Engineer: The target is EthD, an ethyl tert-butyl ether degradation protein from Halomonas: MIEVLVLYANRDGMRFDDDYFLKKHVELAKRLLRPYGLNYMRITRGSDRMSPYHAVAHLGIDSLDSFKAAIDTIGSTLFEDIPRFTDVEPLIQVSQVVWEQRLS

The starting design is a 120-residue nanobody: DVQLVESGGGLVQAGGSLRLSCAASGFNISKYNMYWGRQAPGKGREWVSGIKSKDGDTAYASSVKGRFTISRDNAKNTLYLQMNNLKPEDTALYYCARMDWTYLRFTLYWGQGTQVTVSS

Predicted complex (target, then binder):
Amino acid sequence: MIEVLVLYANRDGMRFDDDYFLKKHVELAKRLLRPYGLNYMRITRGSDRMSPYHAVAHLGIDSLDSFKAAIDTIGSTLFEDIPRFTDVEPLIQVSQVVWEQRLS
Amino acid sequence: DVQLVESGGGLVQAGGSLRLSCAASGFNISKYNMYWGRQAPGKGREWVSGIKSKDGDTAYASSVKGRFTISRDNAKNTLYLQMNNLKPEDTALYYCARMDWTYLRFTLYWGQGTQVTVSS
Repeated sequence: MIEVLVLYANRDGMRFDDDYFLKKHVELAKRLLRPYGLNYMRITRGSDRMSPYHAVAHLGIDSLDSFKAAIDTIGSTLFEDIPRFTDVEPLIQVSQVVWEQRLS
Repeated sequence: DVQLVESGGGLVQAGGSLRLSCAASGFNISKYNMYWGRQAPGKGREWVSGIKSKDGDTAYASSVKGRFTISRDNAKNTLYLQMNNLKPEDTALYYCARMDWTYLRFTLYWGQGTQVTVSS
């Protein structure tokens, strides 16, 4: 299992359309990535304007190979949507999940 | 060096037309997804139109669909935006961009822009 972080930094004068992001972009990403082993998706919002990031998307995907295959096939559709809601260049971190536990 | 130089902006009355050009150097525009964006005073950059490298498919923001046409001339390495039936709300700095991405990276290269001012 890998986790992909897509991080949108806070910047002076940035445009970020939160409504489009949650109602359009997140739904697009979910639909396009589901066939490629998307297990979970979580969106977090920075708690204030002092936060390093305005928003972070957390994507749990079966494997690195599945994610690479997804990006090769539907990456253009997914990445071309980003300028529609923001002028921030996201940072992408692809990581191996090495520990996880749900605590009630 | 990747360079994008926009031109063709100016002052025009509402209902008028302009054709913007984006001269690219340092790369072949046929191999990259290219787009036009704009920035109105006091606002962030807004996506206007894009053209895909793979199949040349085009897309438009709803606010400009039917009025604007993106195109490219690969021999001149130039991207165009034909803008018809211009409205005061189209007033902005217009810029073109090259979009680069991999599974690890997203990067935009953009020019300095060309000013379009639409008077009522």

How does it sit on the target?

Analyst: Mostly through CDR3. The binder's W101 and Y103 lie against helical target residues from L64 to F79, while M99 and F106 cover the stretch around the target's F79 to P83. Framework residues Y35 and W47 also meet the target's P83, and R45 reaches its loop residues R15 and D87. N33 in CDR1 and K52 in CDR2 touch the target's E80. Numbering is sequential along each chain, with no antibody scheme. All structures and outcomes here are computed rather than measured, so real binding may differ.

Engineer: Take M99S. The methionine in CDR3 rests against the target's F79, E80 and P83. What happens with serine?

Analyst: Computed binding goes down sharply, and the variant has no reliable placement on the target. Methionine offers a long, flexible, nonpolar side chain, and serine is probably too short and polar to cover the same helical surface. M99 stays.

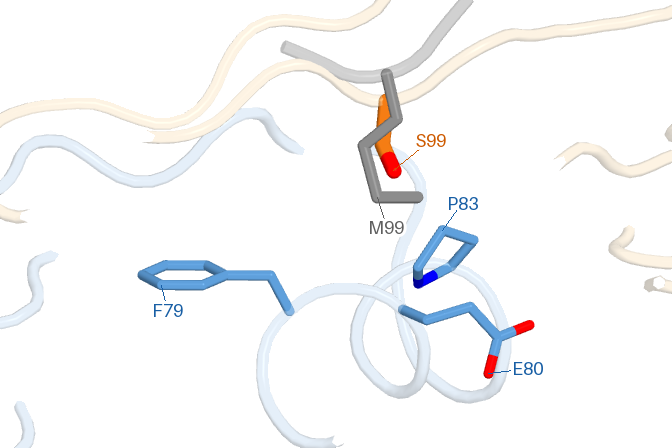
M99S beside the target's F79, E80 and P83, with the old side chain in gray, the new one in orange and target residues in blue. Dashes in these pictures mark polar contacts in a single prediction; the description keeps to bonds found in a majority of the models.

Engineer: What about R105K? That CDR3 arginine only grazes I92, on a target strand.

Analyst: Predicted binding is essentially unchanged. Lysine brushes I92 just as lightly and keeps the positive charge, so the interface probably sees little difference. The working design keeps R105.

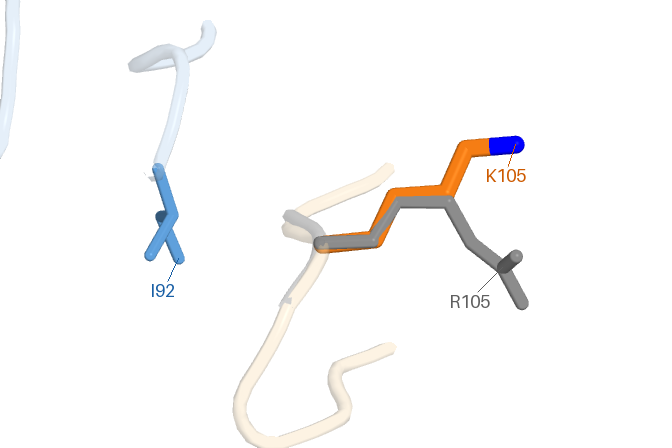
R105K next to the target's I92.

Engineer: Next door, L104 leans on the target's strand residue V94. How does L104R fare?

Analyst: It is predicted to improve binding, and it enters the working design. The arginine itself only skims the target's I92 and V94, but the binder's Y103 now packs against V94. The benefit may therefore be indirect, with the mutation letting its neighbour settle further onto the target.

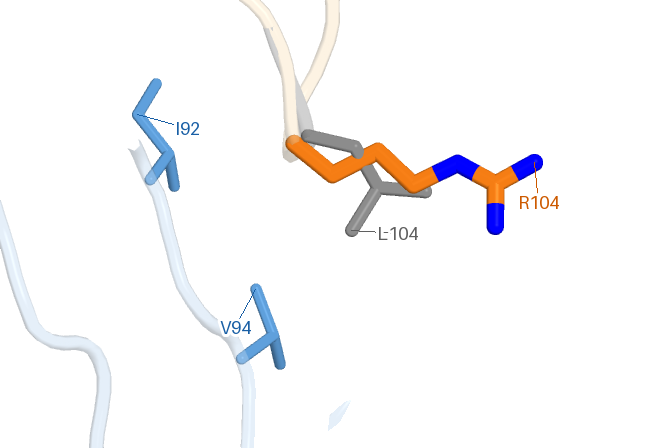
L104R with the target's I92 and V94.

Engineer: Y103 now touches the target's L64, F67, K68, I71 and V94. What does Y103V do?

Analyst: It is predicted to impair binding severely, leaving no trustworthy pose. The tyrosine spans a largely hydrophobic patch running from helix to strand. Valine is hydrophobic too, but presumably lacks the reach and the broad face of the ring. Y103 is retained.

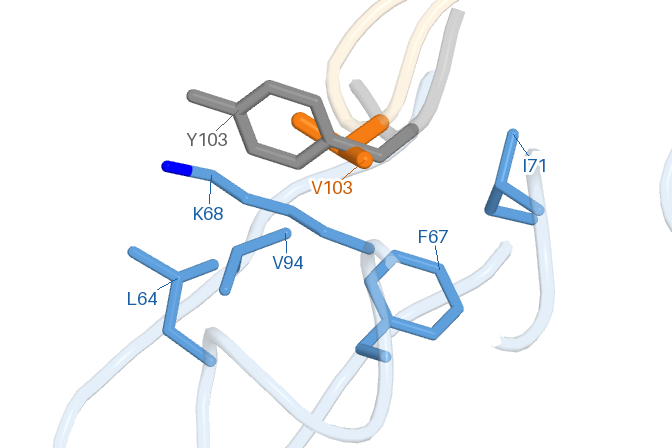
Y103V among the target's L64, F67, K68, I71 and V94.

Engineer: And N28T, in CDR1, where the asparagine has no consistent contact with the target?

Analyst: Computed binding stays about level. Threonine finds no lasting contact either, as one might expect when small polar residues are exchanged outside the interface. The mutation is not carried forward.

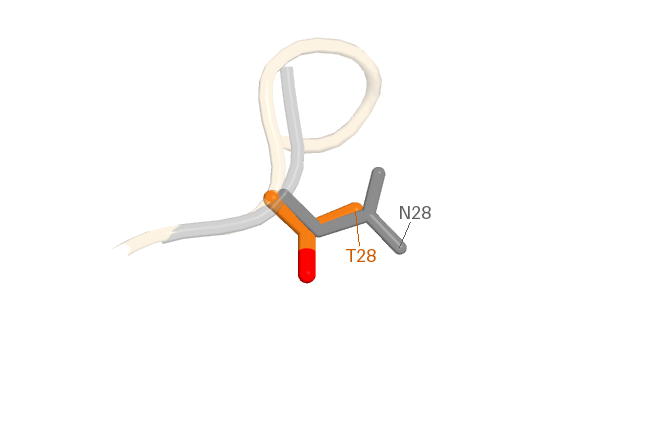
N28T in the binder, with no target residue near enough to draw.

Engineer: W101Q/T107R changes CDR3 in two places. W101 lies on the target's I71, G75, S76 and F79, and T107 just brushes its loop residue E89.

Analyst: Computed binding goes far down, and no dependable complex emerges. Removing a large ring from the helical surface is a plausible cause, but the bulky new arginine could also interfere, and this variant cannot separate the two. Neither is kept.

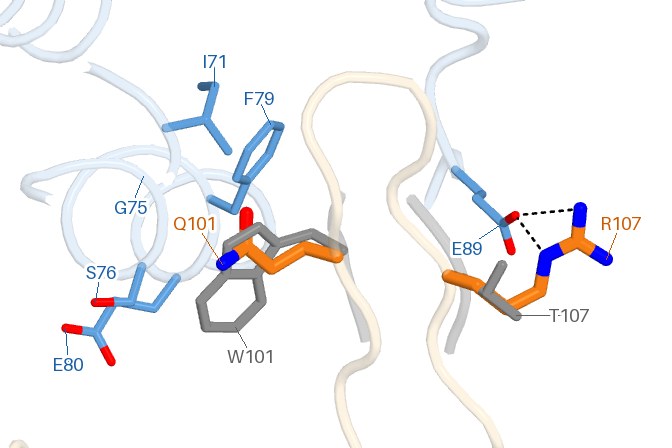
W101Q/T107R with the target's I71, G75, S76, F79, E80 and E89.

Engineer: Then consider W101S alone, at that same patch, with T107 left in place.

Analyst: This is predicted to impair binding greatly. Serine keeps only the contact with the target's F79. Elsewhere, the binder's N33 loses its hydrogen bond to E80, and Y103 comes off V94. A glycine such as the target's G75 leaves a helix surface open for a flat ring, so the tryptophan probably both covers that spot and steadies the contacts around it. W101 stays.

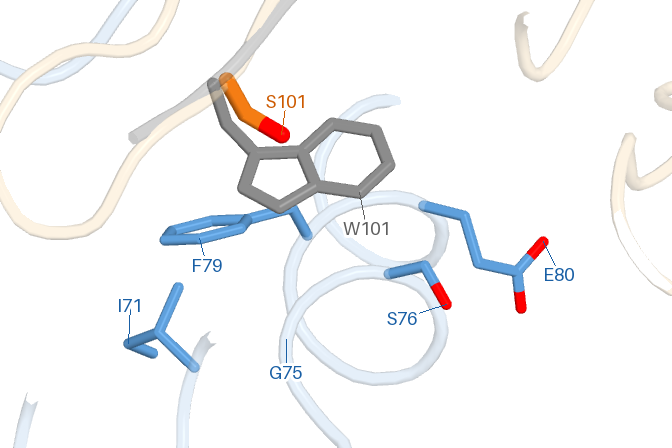
W101S against the target's I71, G75, S76, F79 and E80.

Engineer: T102 sits between the binder's W101 and Y103, in light contact with the target's I71, F79 and I92. What of T102E?

Analyst: Computed binding drops steeply, with no credible pose, so T102 remains. Those target neighbours are all hydrophobic, and a longer, charged side chain would likely have to shed water there without gaining a polar partner. A position can contribute little contact and still limit what fits.

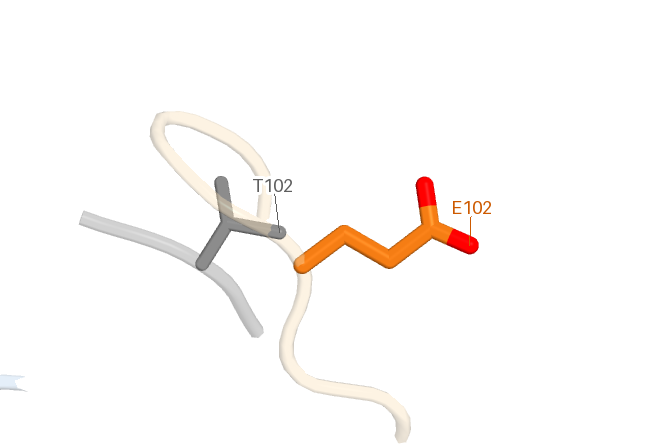
T102E in the binder, with no target residue close enough to be shown.

Engineer: L108, at the end of CDR3, rests on the target's E89 and makes a backbone hydrogen bond to it. How does L108D come out?

Analyst: It is predicted to impair binding heavily, and the binder can no longer be placed with confidence. Aspartate gives up leucine's nonpolar bulk and brings a negative charge toward a glutamate, a cost that this design apparently cannot absorb. The variant is set aside.

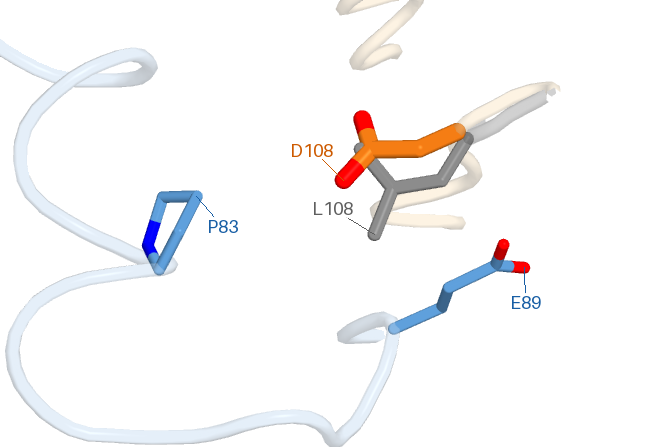
L108D laid onto the earlier design's pose, near the target's P83 and E89.

Engineer: Back at position 104, arginine skims the target's I92 and V94. What does R104V give?

Analyst: Computed binding goes down. Valine packs against the target's V94, and the binder's Y103 loses that contact, much as with the starting leucine. A nonpolar residue here may draw the loop into a less favorable arrangement. The working design keeps R104.

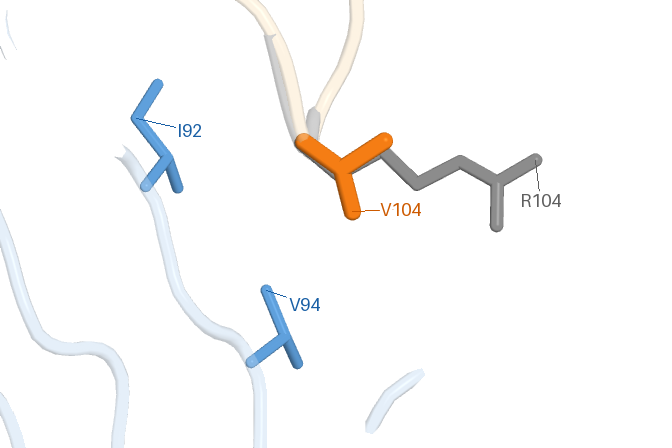
R104V beside the target's I92 and V94.

Engineer: Now N33G/L108D. N33 touches and hydrogen-bonds to the target's E80, and L108 has its packing and backbone bond with E89.

Analyst: The pair is predicted to improve binding, and both mutations join the working design. G33 makes a backbone hydrogen bond to the target's E80, and the binder's S53 now bonds to E80 through both side chain and backbone. D108 keeps the backbone bond to E89 but not the packing. The binder's R45 trades its backbone bond to D87 for a salt bridge, while M99 leaves F79.

Since L108D alone sharply lowers computed binding, N33G accounts for the difference between those two variants, though its effect alongside leucine is unknown. Removing the asparagine side chain probably gives the target's E80 room to engage CDR2.

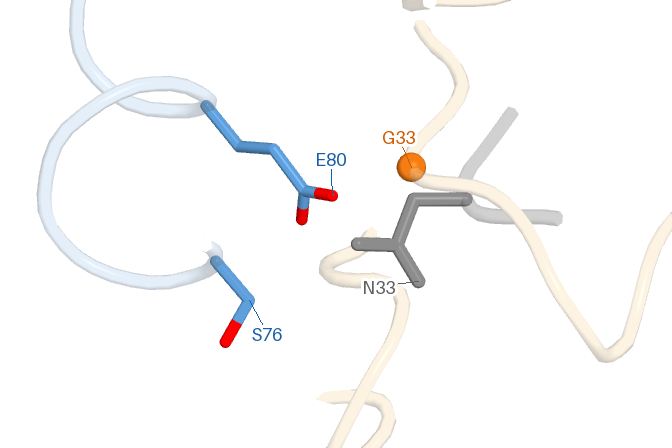
N33G with the target's S76 and E80.

Engineer: What happens with S53I, at the CDR2 serine that now bonds to the target's E80?

Analyst: Computed binding falls a long way, and no reliable arrangement is found. Isoleucine has no hydroxyl to offer the carboxylate, and its branched bulk may also obstruct the backbone bond. S53 stays.

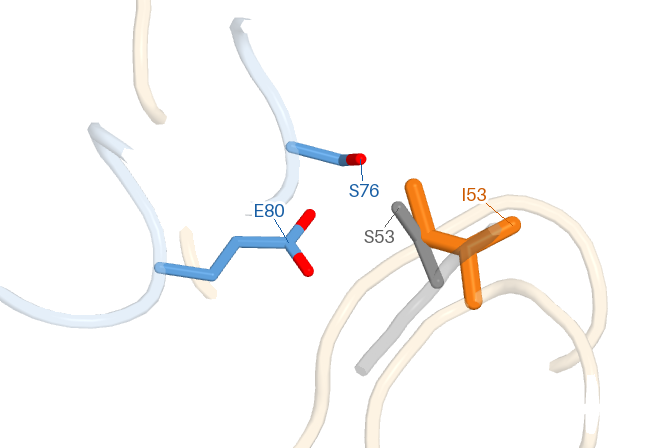
S53I laid onto the earlier design's pose, by the target's S76 and E80.

Engineer: R104L restores the starting residue in this new background, replacing an arginine that still only grazes the target's I92 and V94.

Analyst: It is predicted to impair binding, so R104 remains. Leucine now nestles against the target's F67, I71, F79 and I92, and the binder's D57 and F106 gain backbone bonds to R84 and E89, respectively. However, the binder's Y35 leaves P83, R45 loses its salt bridge with D87, and W101 leaves G75. As with valine, a hydrophobic residue here seems to win its own packing at the expense of contacts elsewhere.

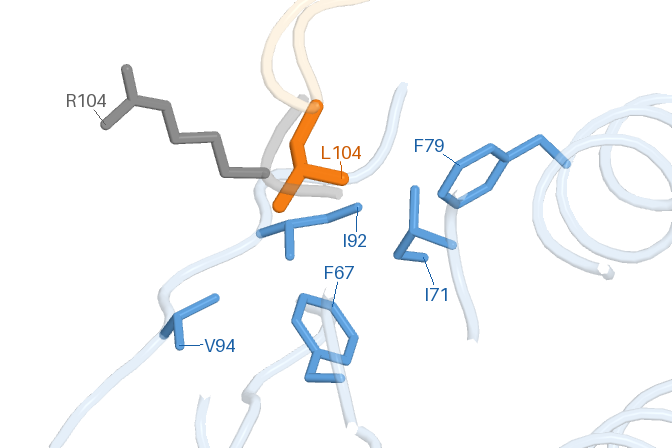
R104L among the target's F67, I71, F79, I92 and V94.

Engineer: In the working design, W101 covers the target's I71, G75, S76, F79 and E80, and hydrogen-bonds to E80. How about W101Y?

Analyst: Computed binding goes down drastically, without a convincing pose, and W101 is kept. An aromatic ring alone appears insufficient. Tyrosine is smaller than tryptophan and carries its hydrogen-bond donor in a different place, so it probably cannot cover the patch and reach E80 together.

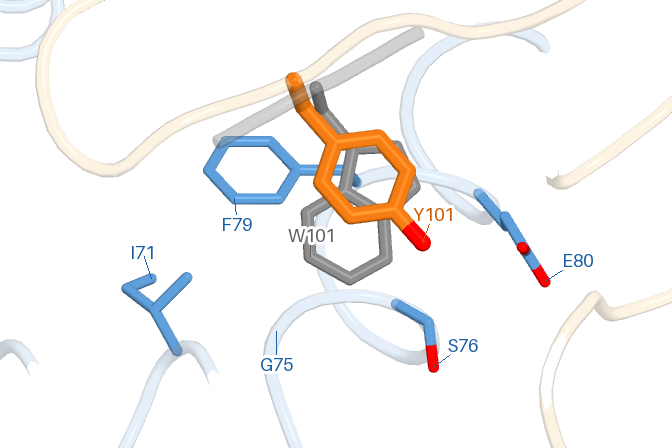
W101Y against the target's I71, G75, S76, F79 and E80.

Engineer: M99 now contacts the target's E80 and P83, without F79. What does M99S do in this setting?

Analyst: Again it is predicted to impair binding severely, and again the placement is uncertain. The same result in both backgrounds suggests that methionine's bulk matters even without the F79 contact. It stays.

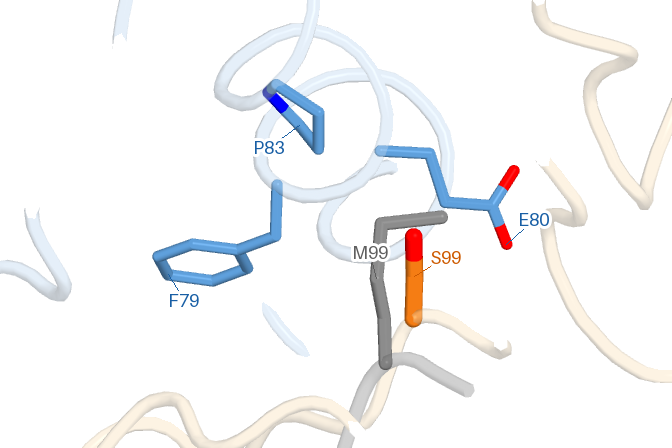
M99S near the target's F79, E80 and P83.

Engineer: K54H/M99Y changes that methionine along with a CDR2 lysine that hydrogen-bonds to the backbone of the target's T73.

Analyst: Computed binding goes down by a wide margin. H54 touches the target's T77 in place of the T73 bond, while Y99 still meets E80 and P83. The binder's D57 gains a backbone bond to R84, but Y35 loses P83, R45 its salt bridge with D87, and W101 its hydrogen bond to E80. A rigid ring may crowd its neighbours, or the lysine's bond may be missed. Neither mutation can be singled out, and neither is kept.

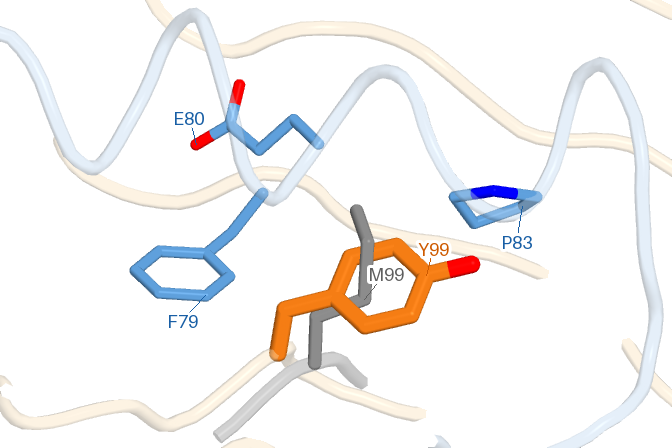
M99Y with the target's F79, E80 and P83.

Engineer: What about T107S, where the CDR3 threonine has only a glancing contact with the target's E89?

Analyst: Computed binding goes up, and S107 joins the working design. Serine touches E89 just as lightly, and the binder's K52 stops packing against E80. These contacts do not explain the gain.

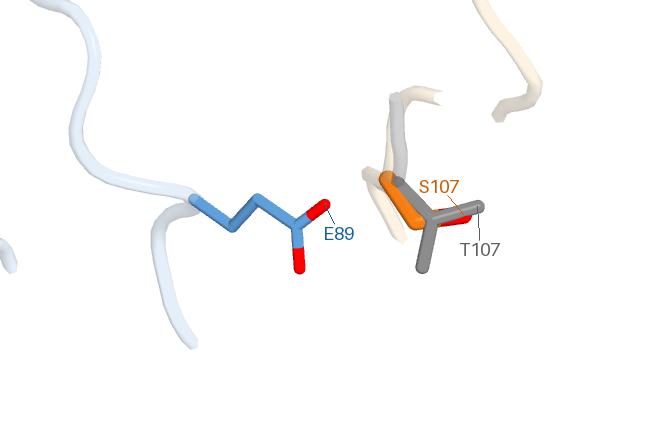
T107S next to the target's E89.

Engineer: And D108Q? The aspartate makes a backbone bond to the target's E89, with its side chain close to that glutamate.

Analyst: It is predicted to improve binding and is carried forward. Q108 keeps the backbone bond and packs against E89, as the binder's F106 now does too. A neutral amide probably relieves the repulsion between the two acids while supplying some of the surface that leucine offers. That suggests the aspartate is a tolerated cost in N33G/L108D.

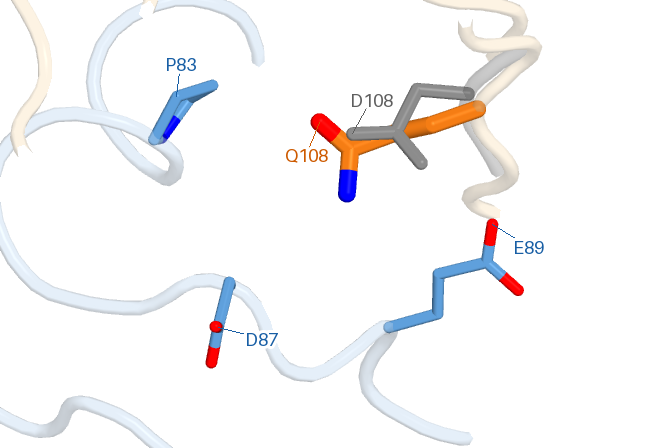
D108Q with the target's P83, D87 and E89.

Engineer: Which design comes out best overall?

Analyst: The one carrying N33G/L104R/T107S/L108Q relative to the start. Its predicted binding is far better, and its interface is modelled with confidence. Its sequence is: DVQLVESGGGLVQAGGSLRLSCAASGFNISKYGMYWGRQAPGKGREWVSGIKSKDGDTAYASSVKGRFTISRDNAKNTLYLQMNNLKPEDTALYYCARMDWTYRRFSQYWGQGTQVTVSS

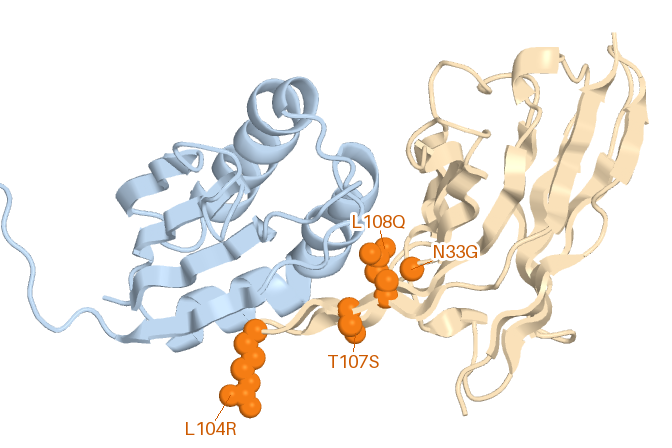
The whole final complex, with the target in pale blue, the binder in pale orange and side chains that differ from the start as orange spheres.

Engineer: So what does this target want from a binder?

Analyst: The predictions favor large nonpolar and aromatic side chains in CDR3. The binder's W101 lies over the target's G75 and F79, Y103 bridges the patch from L64 and F67 to V94, and flexible M99 rests on E80 and P83. The binder's F106, Y35 and W47 add aromatic packing around F79 to P90, although no variant tests them.

The main polar anchor is the target's E80, which takes hydrogen bonds from the binder's S53 and W101, apparently helped by glycine at 33. Near the target's E89, the predictions favor serine at binder position 107 and neutral glutamine at 108, with its backbone bond intact.

They argue against smaller residues at binder positions 99, 101 and 103, a bulky nonpolar one at 53, and acids at 102 or 108. At 104 they favor a lightly touching arginine over leucine or valine, whose extra packing comes with losses elsewhere in the interface.